The target is a HAD family hydrolase from an unclassified Oleiphilus, or possibly one domain of that protein. The site spans two helical stretches, S76 to G84 and F188 to E196, along with the loop residues Q4, R6, A85, L86 and A185.

The target sequence: MSEQIRAIIFDLDGTLVSSSLNFDRMRKDVGCPPDEDILAYIDALQGKDKEAANAIVYQHEMADARSVELLPGVESLFEQLSIGALKTAIVTRNSREATRRKLEQVGLQVDTILTRECAPAKPHPGALQQLCREWQLKPSEAVYVGDYLYDLLAAEHANMHSCLYAQDHLPDYAERAGFVCNDYASFFDLLASYIEKK

Our starting binder, a nanobody: EVQLVESGGGLVQPGGSLRLSCAASGYTPDYSVFGWYRQAPGKGREFVAAIFSRGFTYYADSVKGRFTISRDNSKNTVYLQMNSLRAEDTAVYYCAAYALSGRSSIYWGQGTQVTVSS

Structure prediction before any mutation:
Amino acid sequence: MSEQIRAIIFDLDGTLVSSSLNFDRMRKDVGCPPDEDILAYIDALQGKDKEAANAIVYQHEMADARSVELLPGVESLFEQLSIGALKTAIVTRNSREATRRKLEQVGLQVDTILTRECAPAKPHPGALQQLCREWQLKPSEAVYVGDYLYDLLAAEHANMHSCLYAQDHLPDYAERAGFVCNDYASFFDLLASYIEKK
Amino acid sequence: EVQLVESGGGLVQPGGSLRLSCAASGYTPDYSVFGWYRQAPGKGREFVAAIFSRGFTYYADSVKGRFTISRDNSKNTVYLQMNSLRAEDTAVYYCAAYALSGRSSIYWGQGTQVTVSS
């Protein structure tokens, strides 16, 4: 007997909303080496250097929040989830304030939101594990939807099903996902096919 | 205007069965999801079951294994087969649906009474 999916968890940027964050510029502005994880770099800083780096990231995030739009099909997806009474959450590396502003900008309401302040950042599974505890669900009863490697690794570490949202080109890490969705209009059909296999 | 109409409610003894139907009136778009909700006297409305296009289903814990949701896409009709009925299943049962075309809105039916009593 297949387990029932009871929750869909989403990343925010690139999954539910557009993003114009320029990570190369952010790294330069904080003094982070190219291709290094900027949040890990900042976490290793101390005192005033850490405060200054966080302020720079905050400015970039707030500027990005002014221009975000819902990605195609997200509004319809959430209406359908509400009919099915599936639990929903966002797990994001955005700050609490940037997340709040982005969601207000696009008018999206979600049951639970875990931001960078709430749990160790992806790819750590902590936020996903916390949601399962709070909802009293097994990880196999949830699907994590994201657009980046960190999302897939977080789900993998949490023993949770994953969906890669990819509109255009498939990245080289796409095979890590349980299934791939390029159009939210097809999401529930793809989910059904995936669950039917396992 | 689209309306959903439930039927098949009634009085049944504990352990009995009923089958509810919900059909859309008039010309209707394709519905991406149908749901059943219920409301017992003095309580809030609660989720019972949902079925998405191509058959993905989800059930409340209280009914899983006893109730089965199904749909006939050619008729835009959803069904709820209720077996092993219990007194606590007594409620007005409502159909809900979301249409992919037209307005982004949820449609609700008027409800049908199900009473489980000795």

Numbering runs sequentially along each chain rather than by an antibody scheme. Every structure and outcome here is a model's prediction, and none comes from an experiment. Each step makes substitutions in the running best, which at first is the starting nanobody.

We begin in CDR2 with A50->F and T57->Y, and predicted affinity falls sharply. A50 only grazes the target's I83 and G84, and T57 its Q4. The variant has no reliable pose. The rings may lack room, but we can't tell which matters.

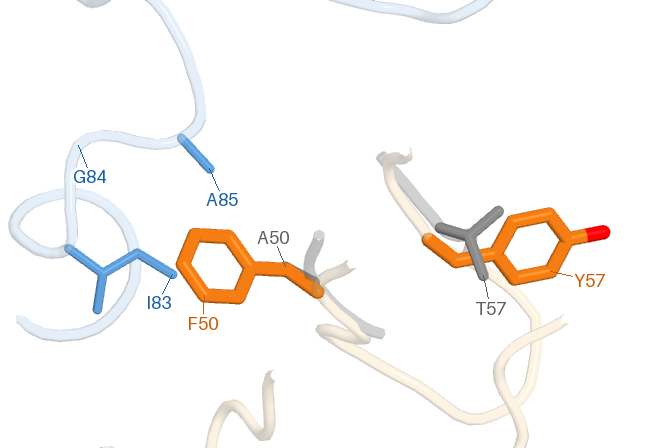
A50->F and T57->Y by the target's I83, G84 and A85, with old side chains gray, new ones orange and target residues blue. Each close-up shows one of several predicted models, with close polar atoms joined by dashes; only those that persist from model to model count as bonds in the text.

Next, Y59->D with Y98->M is predicted to weaken binding. Position 59 loses its backbone hydrogen bond to the target's Q4. In CDR3, methionine keeps the tyrosine's contacts with target E79 and Q80 but trades S76 for I83. The binder's S32 also loses its hydrogen bond to Q80, so several losses could contribute.

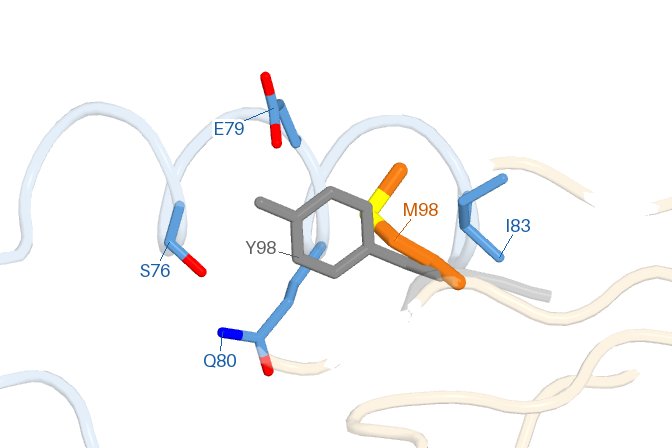
Y98->M beside the target's S76, E79, Q80 and I83.

For S104->K in CDR3, the computed verdict is inconsequential. The serine just brushes target E79, while lysine lies against E75 and E79 and forms a salt bridge with E75. Perhaps water competes too well for these charges. We keep the serine.

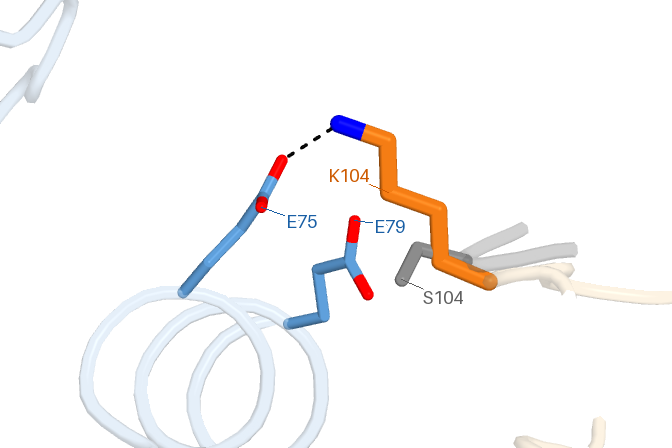
S104->K with the target's E75 and E79.

As far as predicted binding goes, A50->T with Y59->G is very detrimental. No credible pose remains. Threonine adds a branch next to the target's I83 and G84, and glycine may loosen the backbone that bonds to its Q4. Either could be responsible.

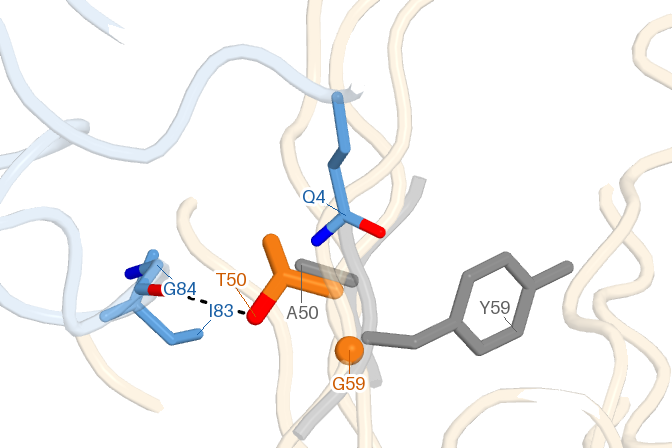
A50->T and Y59->G near the target's Q4, I83 and G84.

In silico, G35->E should lower affinity considerably. This CDR1 glycine sits just within reach of target I83, and with glutamate the model cannot place the binder confidently. A long, charged side chain probably fits poorly against that hydrophobic residue.

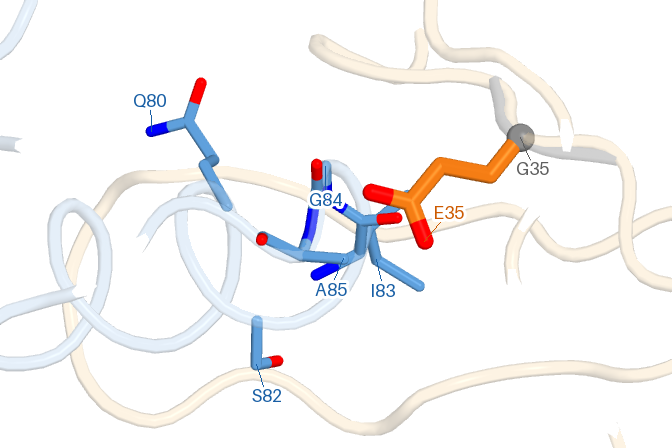
G35->E laid onto the earlier pose, with the target's Q80 and S82 to A85.

With S32->A and A97->W, the modelled interaction suffers badly. S32 in CDR1 hydrogen-bonds to target Q80, whereas A97 in CDR3 has no consistent target contact. The variant lacks a dependable pose, which could reflect the missing hydroxyl or a tryptophan crowding the binder's own loops.

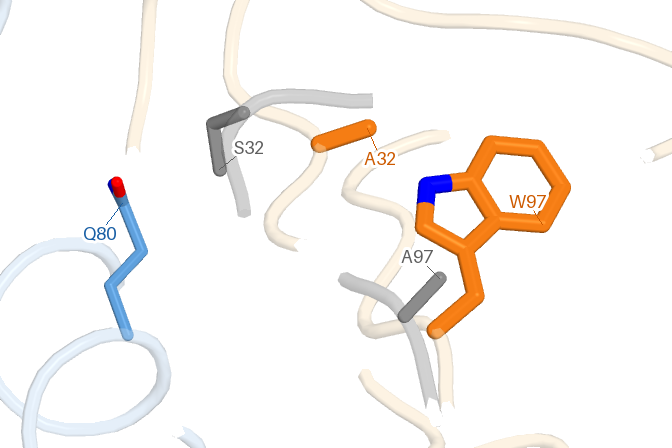
S32->A and A97->W, with the target's Q80.

Now take F56->R and Y58->W in CDR2: predicted affinity drops steeply. F56 rests on the target's I5 and L191, and Y58 on its Q4, R6 and L86. No convincing pose emerges. Charge on a hydrophobic patch and a larger ring are both plausible causes.

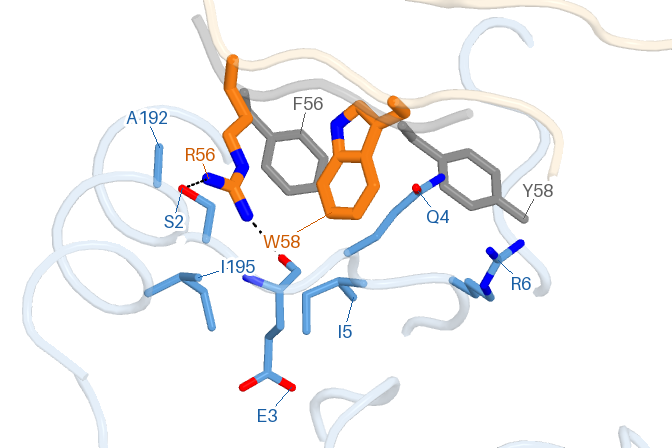
Y58->W and F56->R beside the target's S2 to R6, A192 and I195.

I106->T, in CDR3, is predicted to strengthen binding. Both side chains sit against target I83, so the contacts don't explain the gain. Threonine does keep a branched shape while being smaller and more polar. This variant becomes the running best.

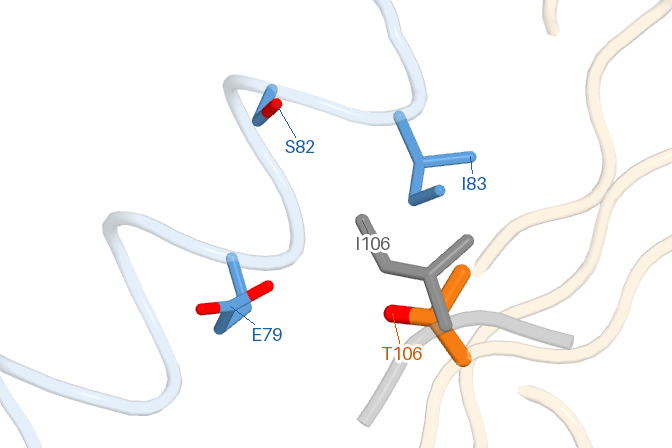
I106->T with the target's E79, S82 and I83.

For S53->R with F56->S in CDR2, the computed verdict is beneficial. At 53, a hydrogen bond to target D189 becomes a salt bridge. At 56, serine gives up the ring's contacts with target I5, L86 and L191 and only skims A192. The binder's R54 now reaches A192 and the backbone of D189, and its Y37 meets I83, although its F52 and Y58 lose some packing. The gain may come from CDR2 settling against the D189 helix. We carry both substitutions forward.

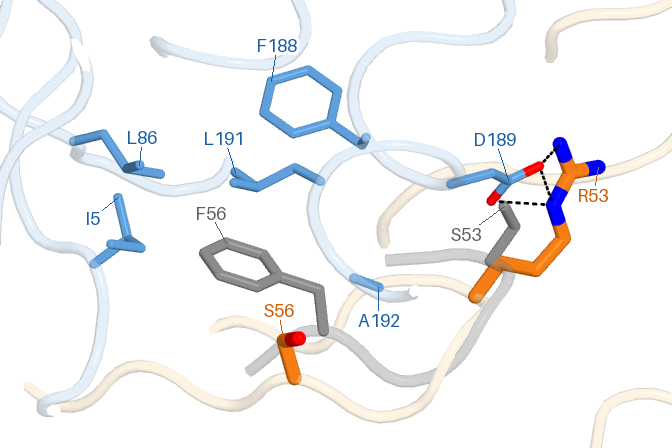
F56->S and S53->R among the target's I5, L86, F188, D189, L191 and A192.

For modelled binding, F52->E with A96->E is highly detrimental. F52 in CDR2 covers the target's G84, L86 and F188, and A96 in CDR3 lies near its I83. The variant docks differently, with E52 grazing target H124 and E96 forming a salt bridge with target R176. The original nonpolar surface likely rejects these charges.

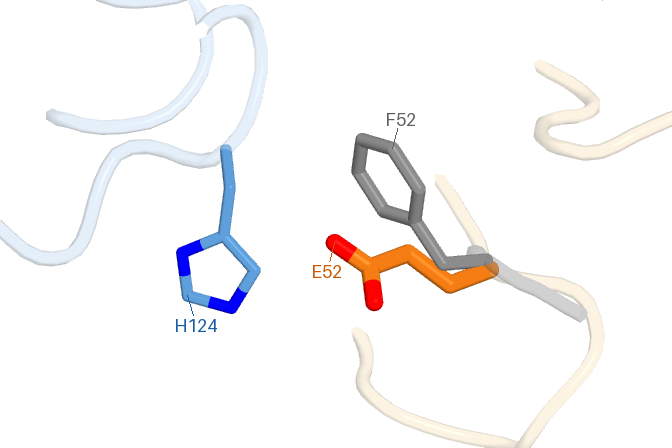
F52->E by the target's H124, with the old binder laid onto the variant's pose.

In silico, S32->P with L100->S should leave affinity about the same. Proline replaces the hydrogen bond to target Q80 with packing, and serine drops the faint contacts that L100 in CDR3 makes with target S76, Q80 and A185. The binder's T106 gains a backbone hydrogen bond to E79. These changes may be minor or may cancel, and we keep neither substitution.

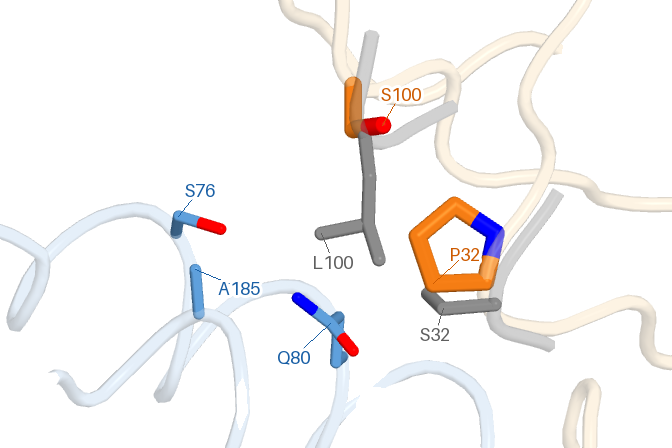
S32->P and L100->S near the target's S76, Q80 and A185.

With V33->S, the predicted interaction suffers greatly. This CDR1 valine nestles against the target's Q80 and I83, and serine yields no trustworthy pose. A small hydroxyl presumably cannot replace that nonpolar packing.

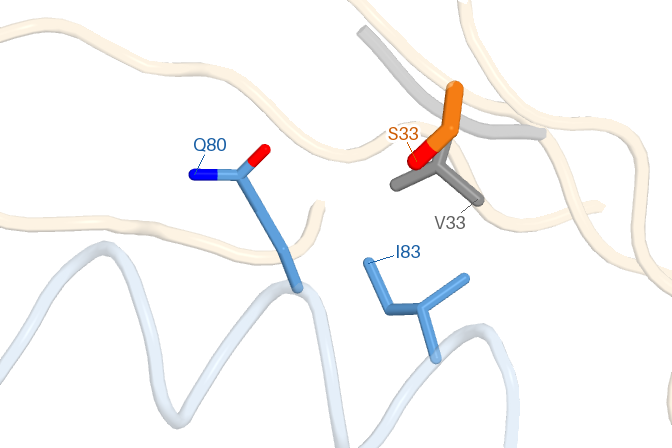
V33->S laid onto the earlier pose, with the target's Q80 and I83.

The A50->N variant's predicted affinity decreases sharply. In the running best, A50 presses on target G84, and asparagine leaves the binder without a settled pose. All three larger residues tried here fare badly, this one on its own, suggesting space for little more than a methyl group.

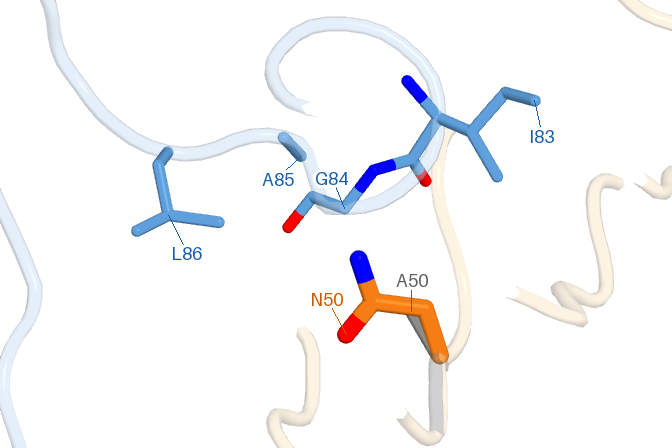
A50->N laid onto the earlier pose, with the target's I83 to L86.

V33->Y with R53->K is predicted to weaken binding severely, and no reliable pose is found. Lysine retains the charge that pairs with target D189, so the likelier culprit is tyrosine crowding the target's Q80 and I83. Together with the serine result, that suggests position 33 needs a close fit.

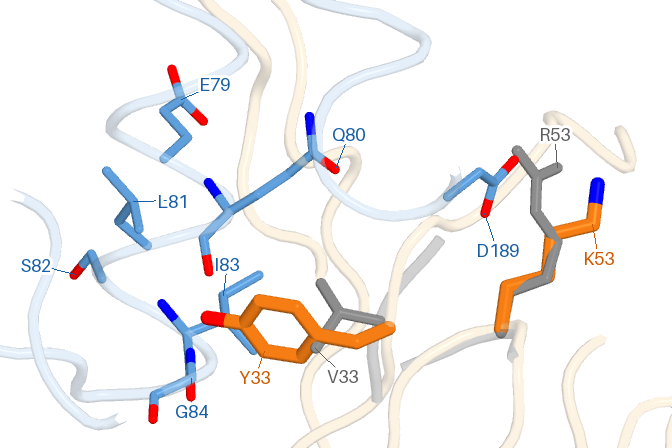
V33->Y and R53->K laid onto the earlier pose, with the target's E79 to G84 and D189.

For T57->R with T106->S, the computed verdict is little change. Position 57 bonds to target Q4 through its backbone, which arginine preserves. T106 by now hydrogen-bonds to target E79 and leans on I83, while serine hardly reaches either. The binder's A96 and Y98 gain contact with I83, perhaps compensating. The running best stands.

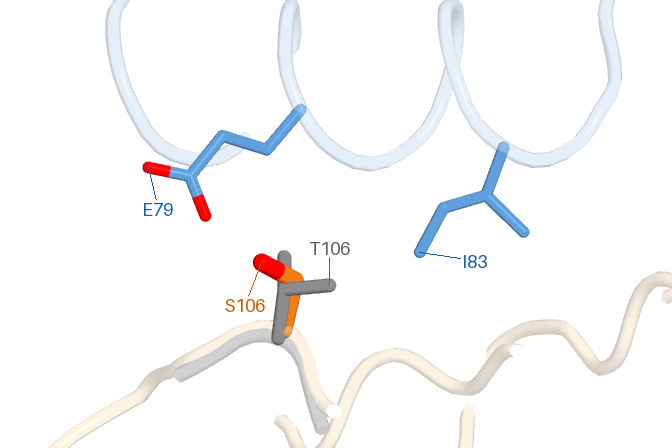
T106->S beside the target's E79 and I83.

As far as predicted binding goes, S32->A with Y58->N is beneficial. Alanine packs against target Q80 in place of the hydrogen bond. Y58 lies on the target's Q4 and L86 and bonds to the backbone of I5, whereas the shorter asparagine bonds to the backbone of G84 and A85. An amide suits exposed backbone, though we can't divide the credit. Both substitutions enter the running best, and since A32 is acceptable here, A97->W probably caused the earlier setback.

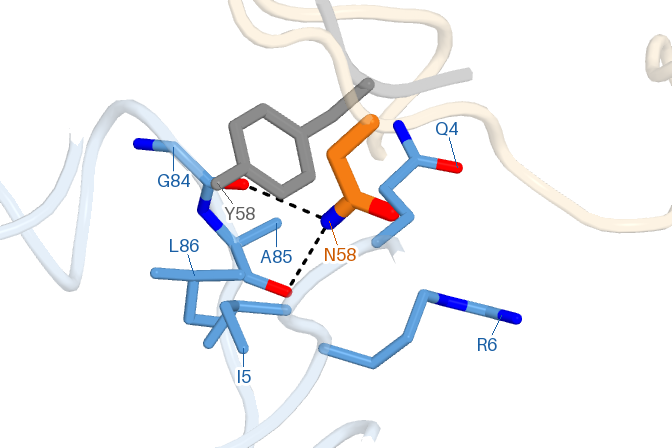
Y58->N among the target's Q4 to R6 and G84 to L86.

In silico, F52->L with Y98->R should lower affinity substantially. F52 spans the target's G84, L86 and F188, while Y98 lies along its S76, E79 and Q80 and hydrogen-bonds to S76. Without these rings there is no dependable pose. Either flat surface may be missed.

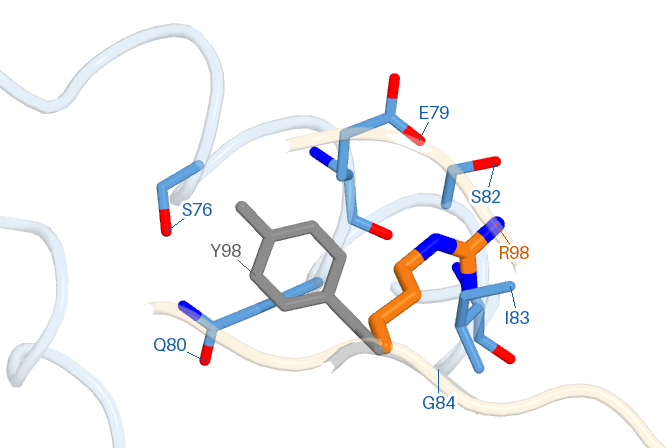
Y98->R laid onto the earlier pose, with the target's S76, E79, Q80 and S82 to G84.

With F52->M alone, the modelled interaction suffers. Methionine still reaches target F188 but loses G84 and L86. As with leucine and glutamate, it seems unable to fill the space the ring occupies, so we keep phenylalanine.

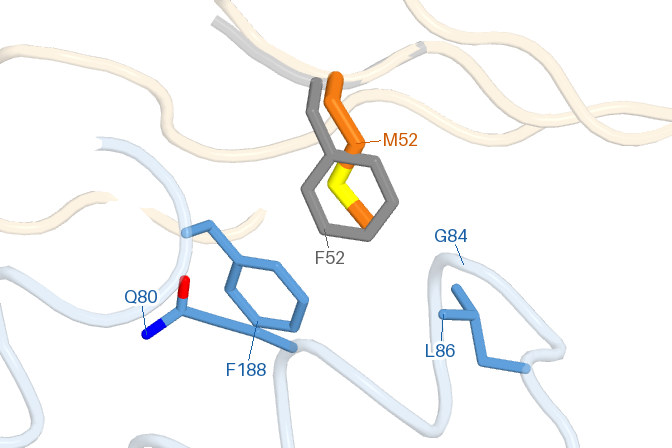
F52->M with the target's Q80, G84, L86 and F188.

The best design overall carries S32->A, S53->R, F56->S, Y58->N and I106->T. It is predicted to bind far better than the start, with a confidently modelled interface.

Its sequence: EVQLVESGGGLVQPGGSLRLSCAASGYTPDYAVFGWYRQAPGKGREFVAAIFRRGSTNYADSVKGRFTISRDNSKNTVYLQMNSLRAEDTAVYYCAAYALSGRSSTYWGQGTQVTVSS

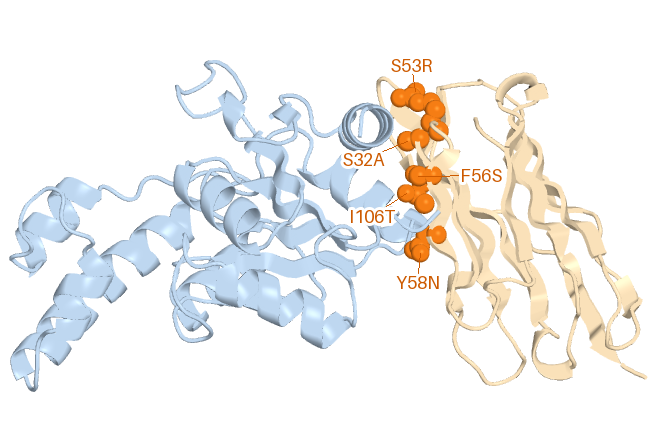
The final complex, target pale blue and binder pale orange, with side chains that differ from the start as orange spheres.

So what does this target want? The predictions favor a snug, largely nonpolar center on its Q80, I83, G84, L86 and F188. On the binder, that means valine at 33, phenylalanine at 52, and small residues at 35 and 50. Y98 lies along the S76 helix, and threonine is preferred to isoleucine at 106, beside the target's E79 and I83.

Around that center, the predictions favor polar partners. The binder's R53 and R54 pair with the target's D189 and E196, and its N58 bonds to the backbone of G84 and A85. The untested framework residues Y37, F47 and D61 add backbone bonds, packing and a salt bridge to target R6. Binder positions 32, 57, 100 and 104 look more forgiving.

What the predictions advise against is bulk or charge in the tight center, shrinking or enlarging V33, and giving up the ring at 52. They also show that an extra salt bridge need not bring a gain.